The target was the chi subunit of DNA polymerase III from Pseudomonadota, a component of the bacterial replication machinery. Its site comprised a largely helical surface and the adjoining loops.

Target sequence: MTRIDFHLNVSDHLLYTCRLIRKAYGSGLKIVCYSTRPEVLENLDKLLWTFSEEDFLPHVLSGHPGVADTPIVLTDKADDISHYDLLINLDEQWPPFFARFERLVEIVGTDESNKALARQRYKFYKERGYPLNTFDRATA

Starting antibody Fv: VH: EVKLLESGGGLVQPGGSQKLSCAASGFTFSKYFMSWVRQAPGKGLEWIGEIRPGDGTVNYTPSLKDKFIISRDNAKNTLYLQMSKVRSEDTALYYCARSDAEGMDYWGQGTTLTVSS VL: DIVMTQAAFSNPVTLGTSASISCRSSKSLSPSFGLISLYWYLQKPGQSPQLLIYQLSNRASGVPDRFSSSGSGTDFTLRISRVEAEDVGVYYCAQLLNFHYTFGGGTKLEIK

Predicted starting complex, target first:
Amino acid sequence: MTRIDFHLNVSDHLLYTCRLIRKAYGSGLKIVCYSTRPEVLENLDKLLWTFSEEDFLPHVLSGHPGVADTPIVLTDKADDISHYDLLINLDEQWPPFFARFERLVEIVGTDESNKALARQRYKFYKERGYPLNTFDRATA
Amino acid sequence: EVKLLESGGGLVQPGGSQKLSCAASGFTFSKYFMSWVRQAPGKGLEWIGEIRPGDGTVNYTPSLKDKFIISRDNAKNTLYLQMSKVRSEDTALYYCARSDAEGMDYWGQGTTLTVSS
Amino acid sequence: DIVMTQAAFSNPVTLGTSASISCRSSKSLSPSFGLISLYWYLQKPGQSPQLLIYQLSNRASGVPDRFSSSGSGTDFTLRISRVEAEDVGVYYCAQLLNFHYTFGGGTKLEIK
Repeated sequence: MTRIDFHLNVSDHLLYTCRLIRKAYGSGLKIVCYSTRPEVLENLDKLLWTFSEEDFLPHVLSGHPGVADTPIVLTDKADDISHYDLLINLDEQWPPFFARFERLVEIVGTDESNKALARQRYKFYKERGYPLNTFDRATA
Repeated sequence: EVKLLESGGGLVQPGGSQKLSCAASGFTFSKYFMSWVRQAPGKGLEWIGEIRPGDGTVNYTPSLKDKFIISRDNAKNTLYLQMSKVRSEDTALYYCARSDAEGMDYWGQGTTLTVSS
Repeated sequence: DIVMTQAAFSNPVTLGTSASISCRSSKSLSPSFGLISLYWYLQKPGQSPQLLIYQLSNRASGVPDRFSSSGSGTDFTLRISRVEAEDVGVYYCAQLLNFHYTFGGGTKLEIK
């Protein structure tokens, strides 16, 4: 059953996500990042290339012919992605395909509207019996 | 030190073709998006397009998509702009720029293309 | 595509006073994680453009804190406190949407 971790009070979502991806990639995991907002995926794609001068994090957007062979995939949908280690949610809605992953990370910002939507997703997962953990990142 | 140097400009006849180059140094070229921007005499900046690291996907200004081909050679740290069927309105100073999540942070000095009979 | 509109000229300013340069988008720009993909560039006379502001309000490396930018929706403003002679040039706003940059027409700042 998917293990779901909520990372709370994150001040810089995209930089935090880059650091999380780097750690997970270094541990040999295959990662999927989900958002329905094109600007989120666009900014994450650009940041992943350059946020660390020393690291190379191979990644593609979904629909690219190399998706199956690339450990990091940025996507707005489930099609043709065989990765199942780690899903990172950057959207306001839960990813409809989250249950096929071993782990889901939910990233929650400091803005009240973002927090309110995250509480709805937390309630949804809790009502369906998923294992939930919370981690407060306010001390960034 | 980041450096970008455009070349390959000059005089071209209407209907002709031209290929511009941008030599890059001082950074890991293969990790950066690279853009071409042009500026017609006395006019503002016009973004032509940019090429993605890795897969080399190019995003163009839609009205310019059929006129330009952007490519890169990571082994030579060089960005290219191929143009065809040039017209007088293509007369401009052509800049290459390095870009990332923070925008176009370094620009070359540009190379001038003049389309005249 | 989004159209970015700027007046071609600002009023000439006295050294040491404040200046404002406006930029208007044809479509409302919504924040994503508190960020708006709105940029400012300066082209000094005879020079290549240089990045001043990225993602609405972040100053690029080496840009003095007398430059600031704000706005929301369709209306954005670059402010320059204590204008210096080196600030003369053309200021361009730009936006990023679906991997496409669009520049405004540029606003020329002049010193009295």

Antibody residues carry the prefix VH or VL, target residues carry none, and numbering is sequential along each chain. All structures and effects on binding were computed, and none was tested experimentally.

In the starting model, VH engaged the stretch from D45 to D55, while VL met E42, K46 and a patch around L14. Each design was compared with its parent, the best design up to that point.

VL S37Y, in CDR-L1, ranked far lower than the starting antibody. The serine had only grazed N43, and with tyrosine the complex could not be modeled reliably, possibly because the ring was too large for the space.

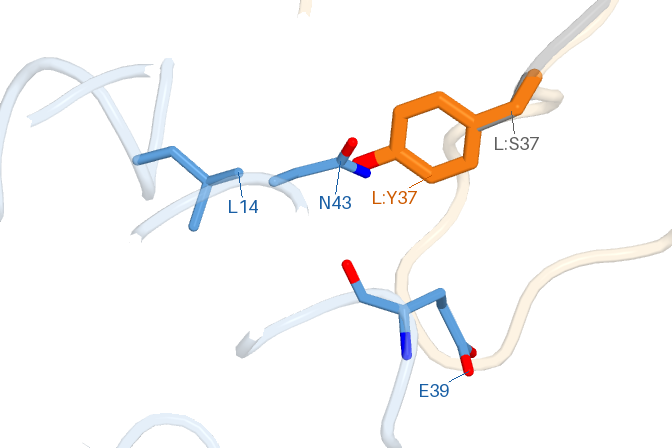
VL S37Y laid onto the parent's pose near L14, E39 and N43, with the old side chain gray, the new one orange and target residues blue. Dashes in these pictures mark polar contacts in a single prediction; the text counts only contacts that most of the models share.

VL S37N was predicted to be advantageous and was carried forward. Asparagine turned the marginal contact with N43 into a hydrogen bond. Its amide reaches a little farther than a serine hydroxyl, which probably closed the gap without adding much bulk.

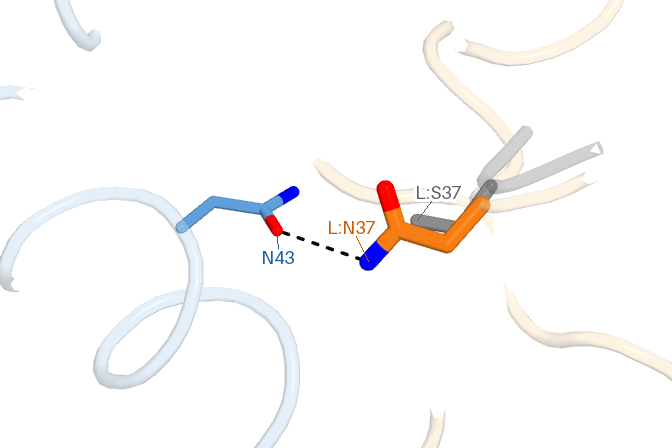
VL S37N beside target N43.

VH T57S, in CDR-H2, was predicted to be tolerated, but brought no gain and was not kept. A faint contact with H64 disappeared, as did the packing of VL F99 against D45, suggesting that neither contributed much.

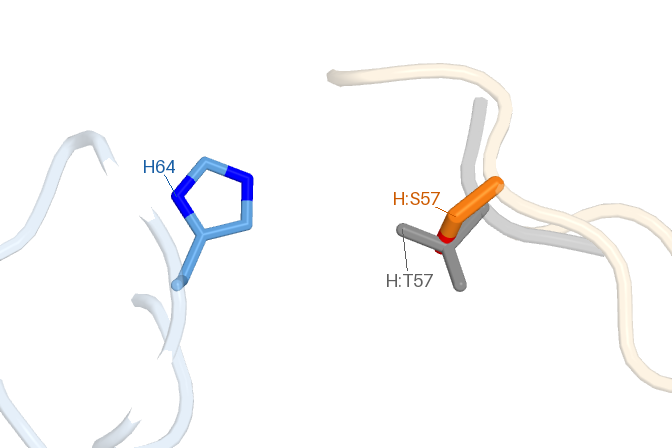
VH T57S beside target H64.

With VL S32G, in CDR-L1, the design ranked worse. Serine had rested against E39, whereas glycine formed a backbone hydrogen bond to it. The new bond may not have made up for the lost packing and a more flexible loop.

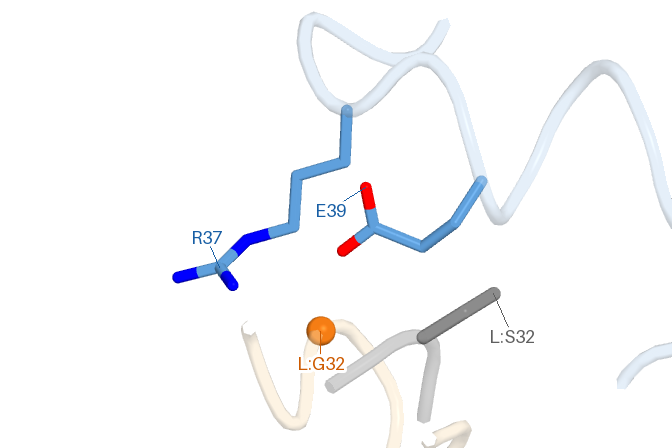
VL S32G near target R37 and E39, with the parent laid onto the new pose.

VL L97R, in CDR-L3, ranked level with the parent, which was retained. Both side chains merely brushed E42, so the added positive charge found no salt bridge despite the nearby carboxylate.

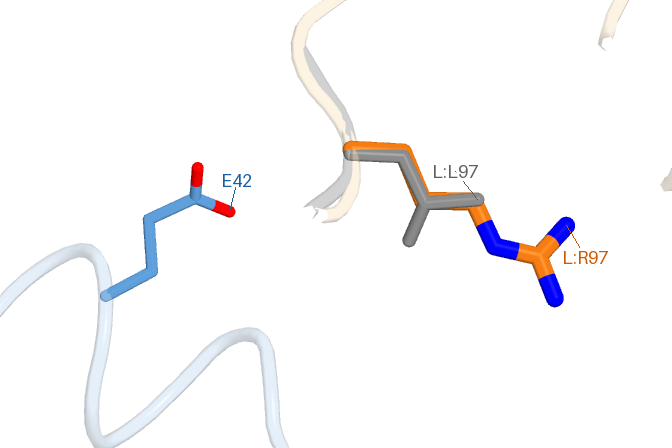
VL L97R beside target E42.

VH P53L, in CDR-H2, was predicted to be severely damaging. Proline had packed against W49, and the leucine variant gave no dependable pose. The compact ring may both fit the indole and hold the loop in shape.

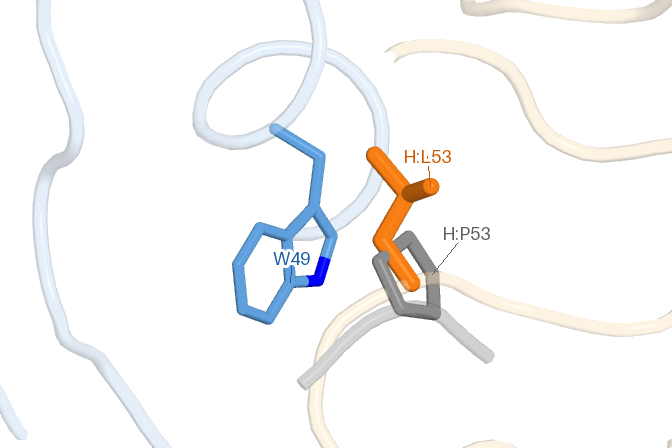
VH P53L beside target W49.

The CDR-H3 substitution VH D100W ranked lower. Tryptophan lay against T50 as aspartate had, while VL F99 lost its contact with L61. The larger side chain thus gained no new partner and may have disturbed the fit elsewhere.

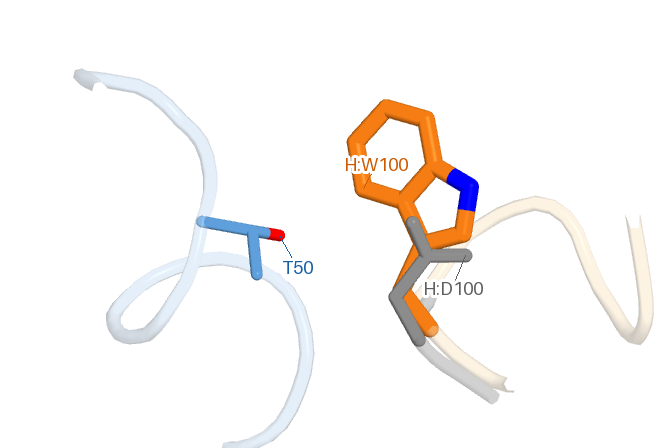
VH D100W beside target T50.

VL H100K, in CDR-L3, ranked higher and gave the new parent. Histidine and lysine each made only glancing contact with E42, so the contacts did not explain the gain. Longer-range attraction to this acidic surface was one possibility, although the neighboring VL L97R had brought no such benefit.

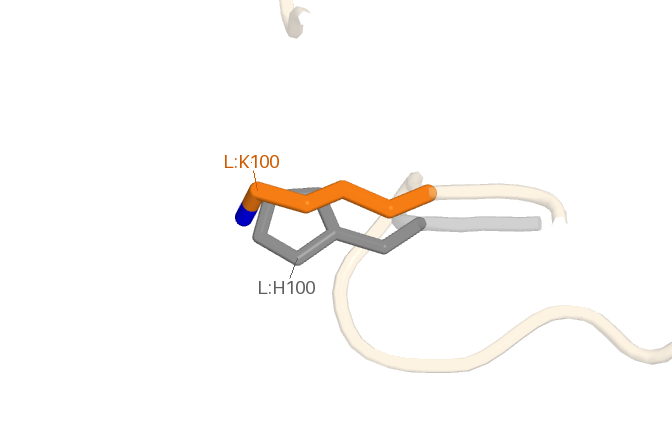
The old and new side chains of VL H100K.

VH D100Y was predicted to be damaging. Where aspartate had packed against T50, tyrosine only skimmed K46 and T50, and VL S32 lost a hydrogen bond to N43. Together with the tryptophan result, this suggested a position poorly suited to large aromatics.

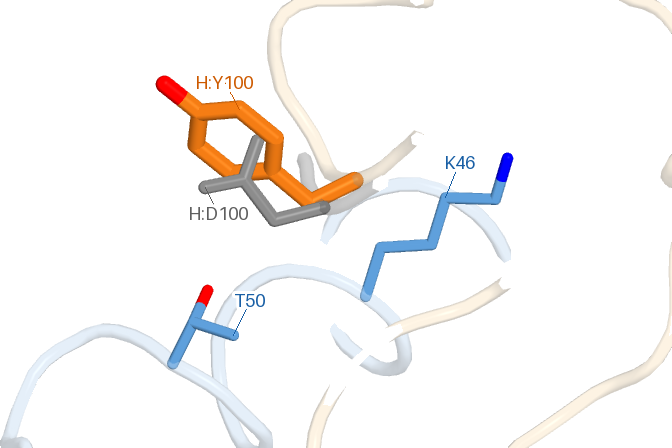
VH D100Y near target K46 and T50.

VH P53M ranked far worse. As with leucine, no reliable pose emerged to show what became of the W49 contact. That a flexible, unbranched side chain also failed pointed to a need for proline's shape or backbone constraint, beyond hydrophobicity alone.

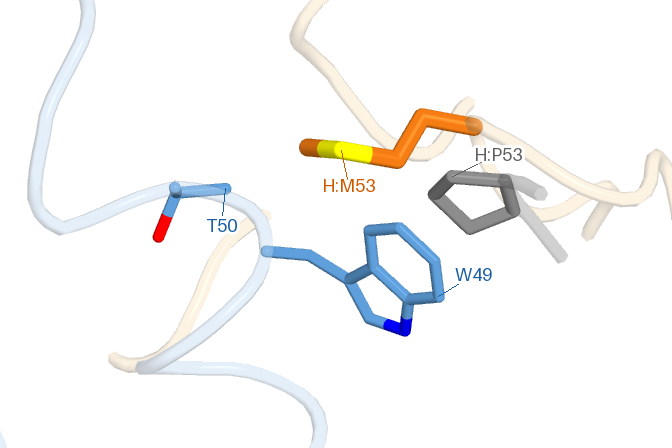
VH P53M near target W49 and T50.

In CDR-L1, VL F33I ranked lower than the parent. Phenylalanine had covered H13, L14, V40 and L90, and isoleucine reached only the first three. Its neighbors rearranged: VL S32 exchanged contacts with V40 and N43 for one with R37, VL L35 met N43, and VL L96 lost its packing on E42. The broad ring appeared to fill this mostly nonpolar patch more completely.

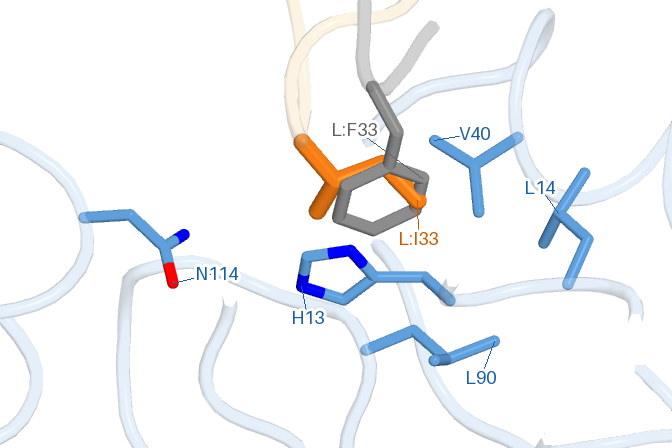
VL F33I among target H13, L14, V40, L90 and N114.

VL L96K, in CDR-L3, was predicted to be strongly damaging. Leucine had lain against E42 and K46. Lysine gained a salt bridge to E42 and a hydrogen bond to N43, but brought its charge close to K46, and VL S32 lost its contacts with V40 and N43. Repulsion and the cost of burying a charge probably outweighed the new bonds.

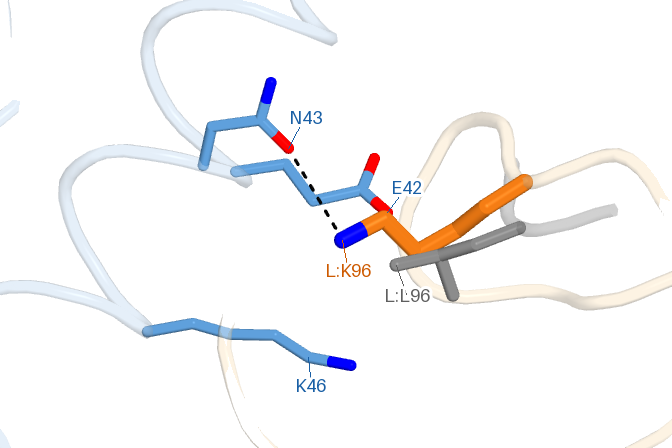
VL L96K near target E42, N43 and K46.

The design carrying VL N37D ranked far lower. Aspartate kept the hydrogen bond to N43, yet the pose shifted, separating VL S32 from V40 and N43, and VL L96 from K46. Because the two side chains are nearly equal in size, the likely cause was the negative charge on a surface already bearing E39 and E42.

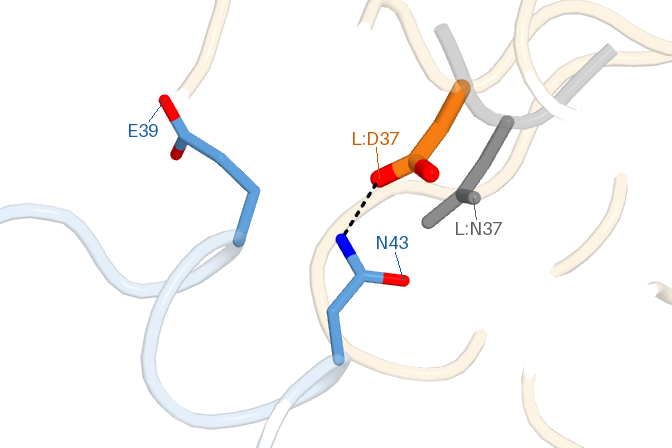
VL N37D near target E39 and N43.

VH A101V, in CDR-H3, left the ranking essentially unchanged and was not adopted. Packing moved from K46 and L47 to N43. VH R52 gained a hydrogen bond to the H59 backbone while VL S32 lost its bond to N43, and these exchanges apparently balanced.

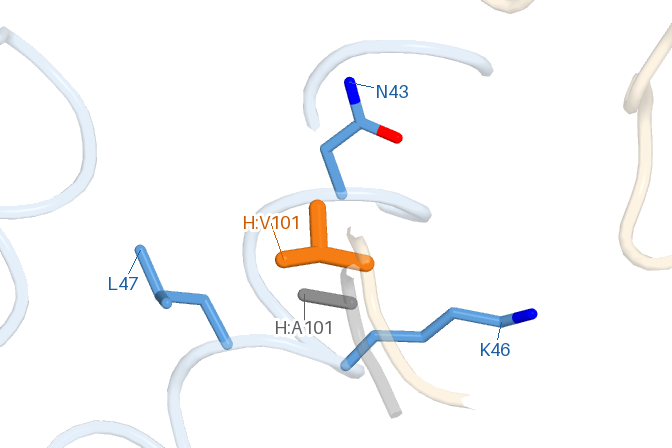
VH A101V near target N43, K46 and L47.

VH Y32E, in CDR-H1, ranked worse. Tyrosine had packed against T50 and hydrogen-bonded to E53, whereas glutamate scarcely reached T50. New contacts from VH K31 to W49 and VH S99 to K46 came with losses at VL S32 and VL L96. Glutamate lacks both the ring and the donor hydroxyl, and may also have been repelled by E53.

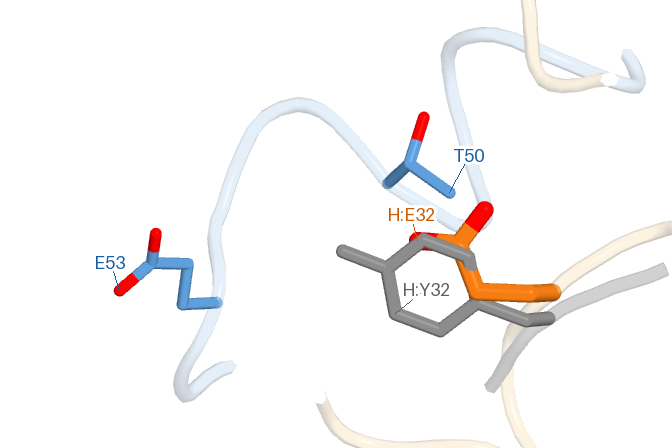
VH Y32E near target T50 and E53.

VL P31K, in CDR-L1, ranked better and was incorporated into the parent. A backbone hydrogen bond to R37 was lost, and lysine itself hardly touched E39. The adjacent VL S32, however, gave up V40 and N43 and formed a hydrogen bond to E39. The benefit may have come from a loop freed to adjust, from favorable charge near E39, or from both.

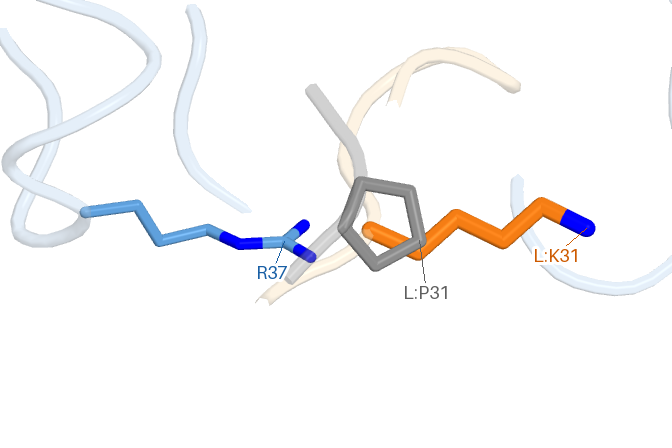
VL P31K beside target R37.

VL F99K, in CDR-L3, was predicted to be damaging. Lysine preserved the backbone hydrogen bond and packing with E42, but lost the ring's contacts with D45, K46 and L61. VL L96 also parted from K46, although VH R52 gained a bond to the H59 backbone. Positive charge seemed a poor replacement for aromatic surface here.

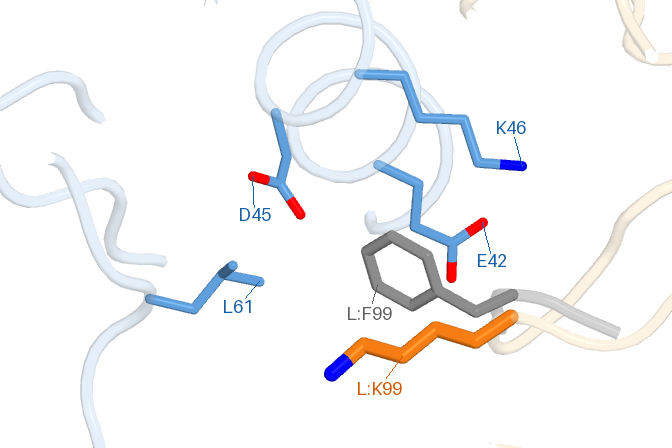
VL F99K near target E42, D45, K46 and L61.

The best design overall was VL P31K + VL S37N + VL H100K, with VH unchanged. It ranked far higher than the starting antibody, and its interface was predicted with confidence.

Final sequence: VH: EVKLLESGGGLVQPGGSQKLSCAASGFTFSKYFMSWVRQAPGKGLEWIGEIRPGDGTVNYTPSLKDKFIISRDNAKNTLYLQMSKVRSEDTALYYCARSDAEGMDYWGQGTTLTVSS VL: DIVMTQAAFSNPVTLGTSASISCRSSKSLSKSFGLINLYWYLQKPGQSPQLLIYQLSNRASGVPDRFSSSGSGTDFTLRISRVEAEDVGVYYCAQLLNFKYTFGGGTKLEIK

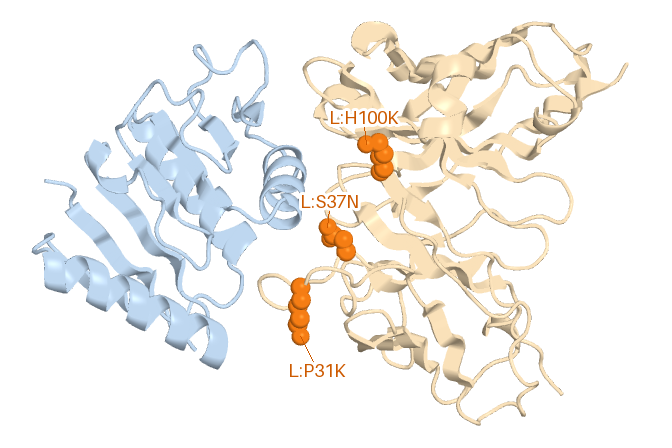
The final complex, with the target pale blue, the antibody pale orange and the side chains that differ from the start as orange spheres.

Taken together, the predictions favored aromatic side chains at three positions: VL F33 over H13, L14, V40 and L90, VL F99 across E42, D45, K46 and L61, and VH Y32 against T50 and E53. They also favored proline at VH 53 against W49, nonpolar leucine at VL 96 beside K46, and a small neutral amide at VL 37 to bond with N43. The modeled interface further included salt bridges from VH E50 to K46 and VH R52 to D45, packing of VH F33 on K46 and W49, and hydrogen bonds from VH K31 to the target backbone, although these positions were never varied.

Lysine was favored at VL 31 and VL 100, on the fringe of the acidic surface, but disfavored where it replaced a hydrophobic side chain packed against K46. The predictions likewise argued against acidic residues at VL 37 and VH 32, large aromatics at VL 37 and VH 100, and glycine at VL 32.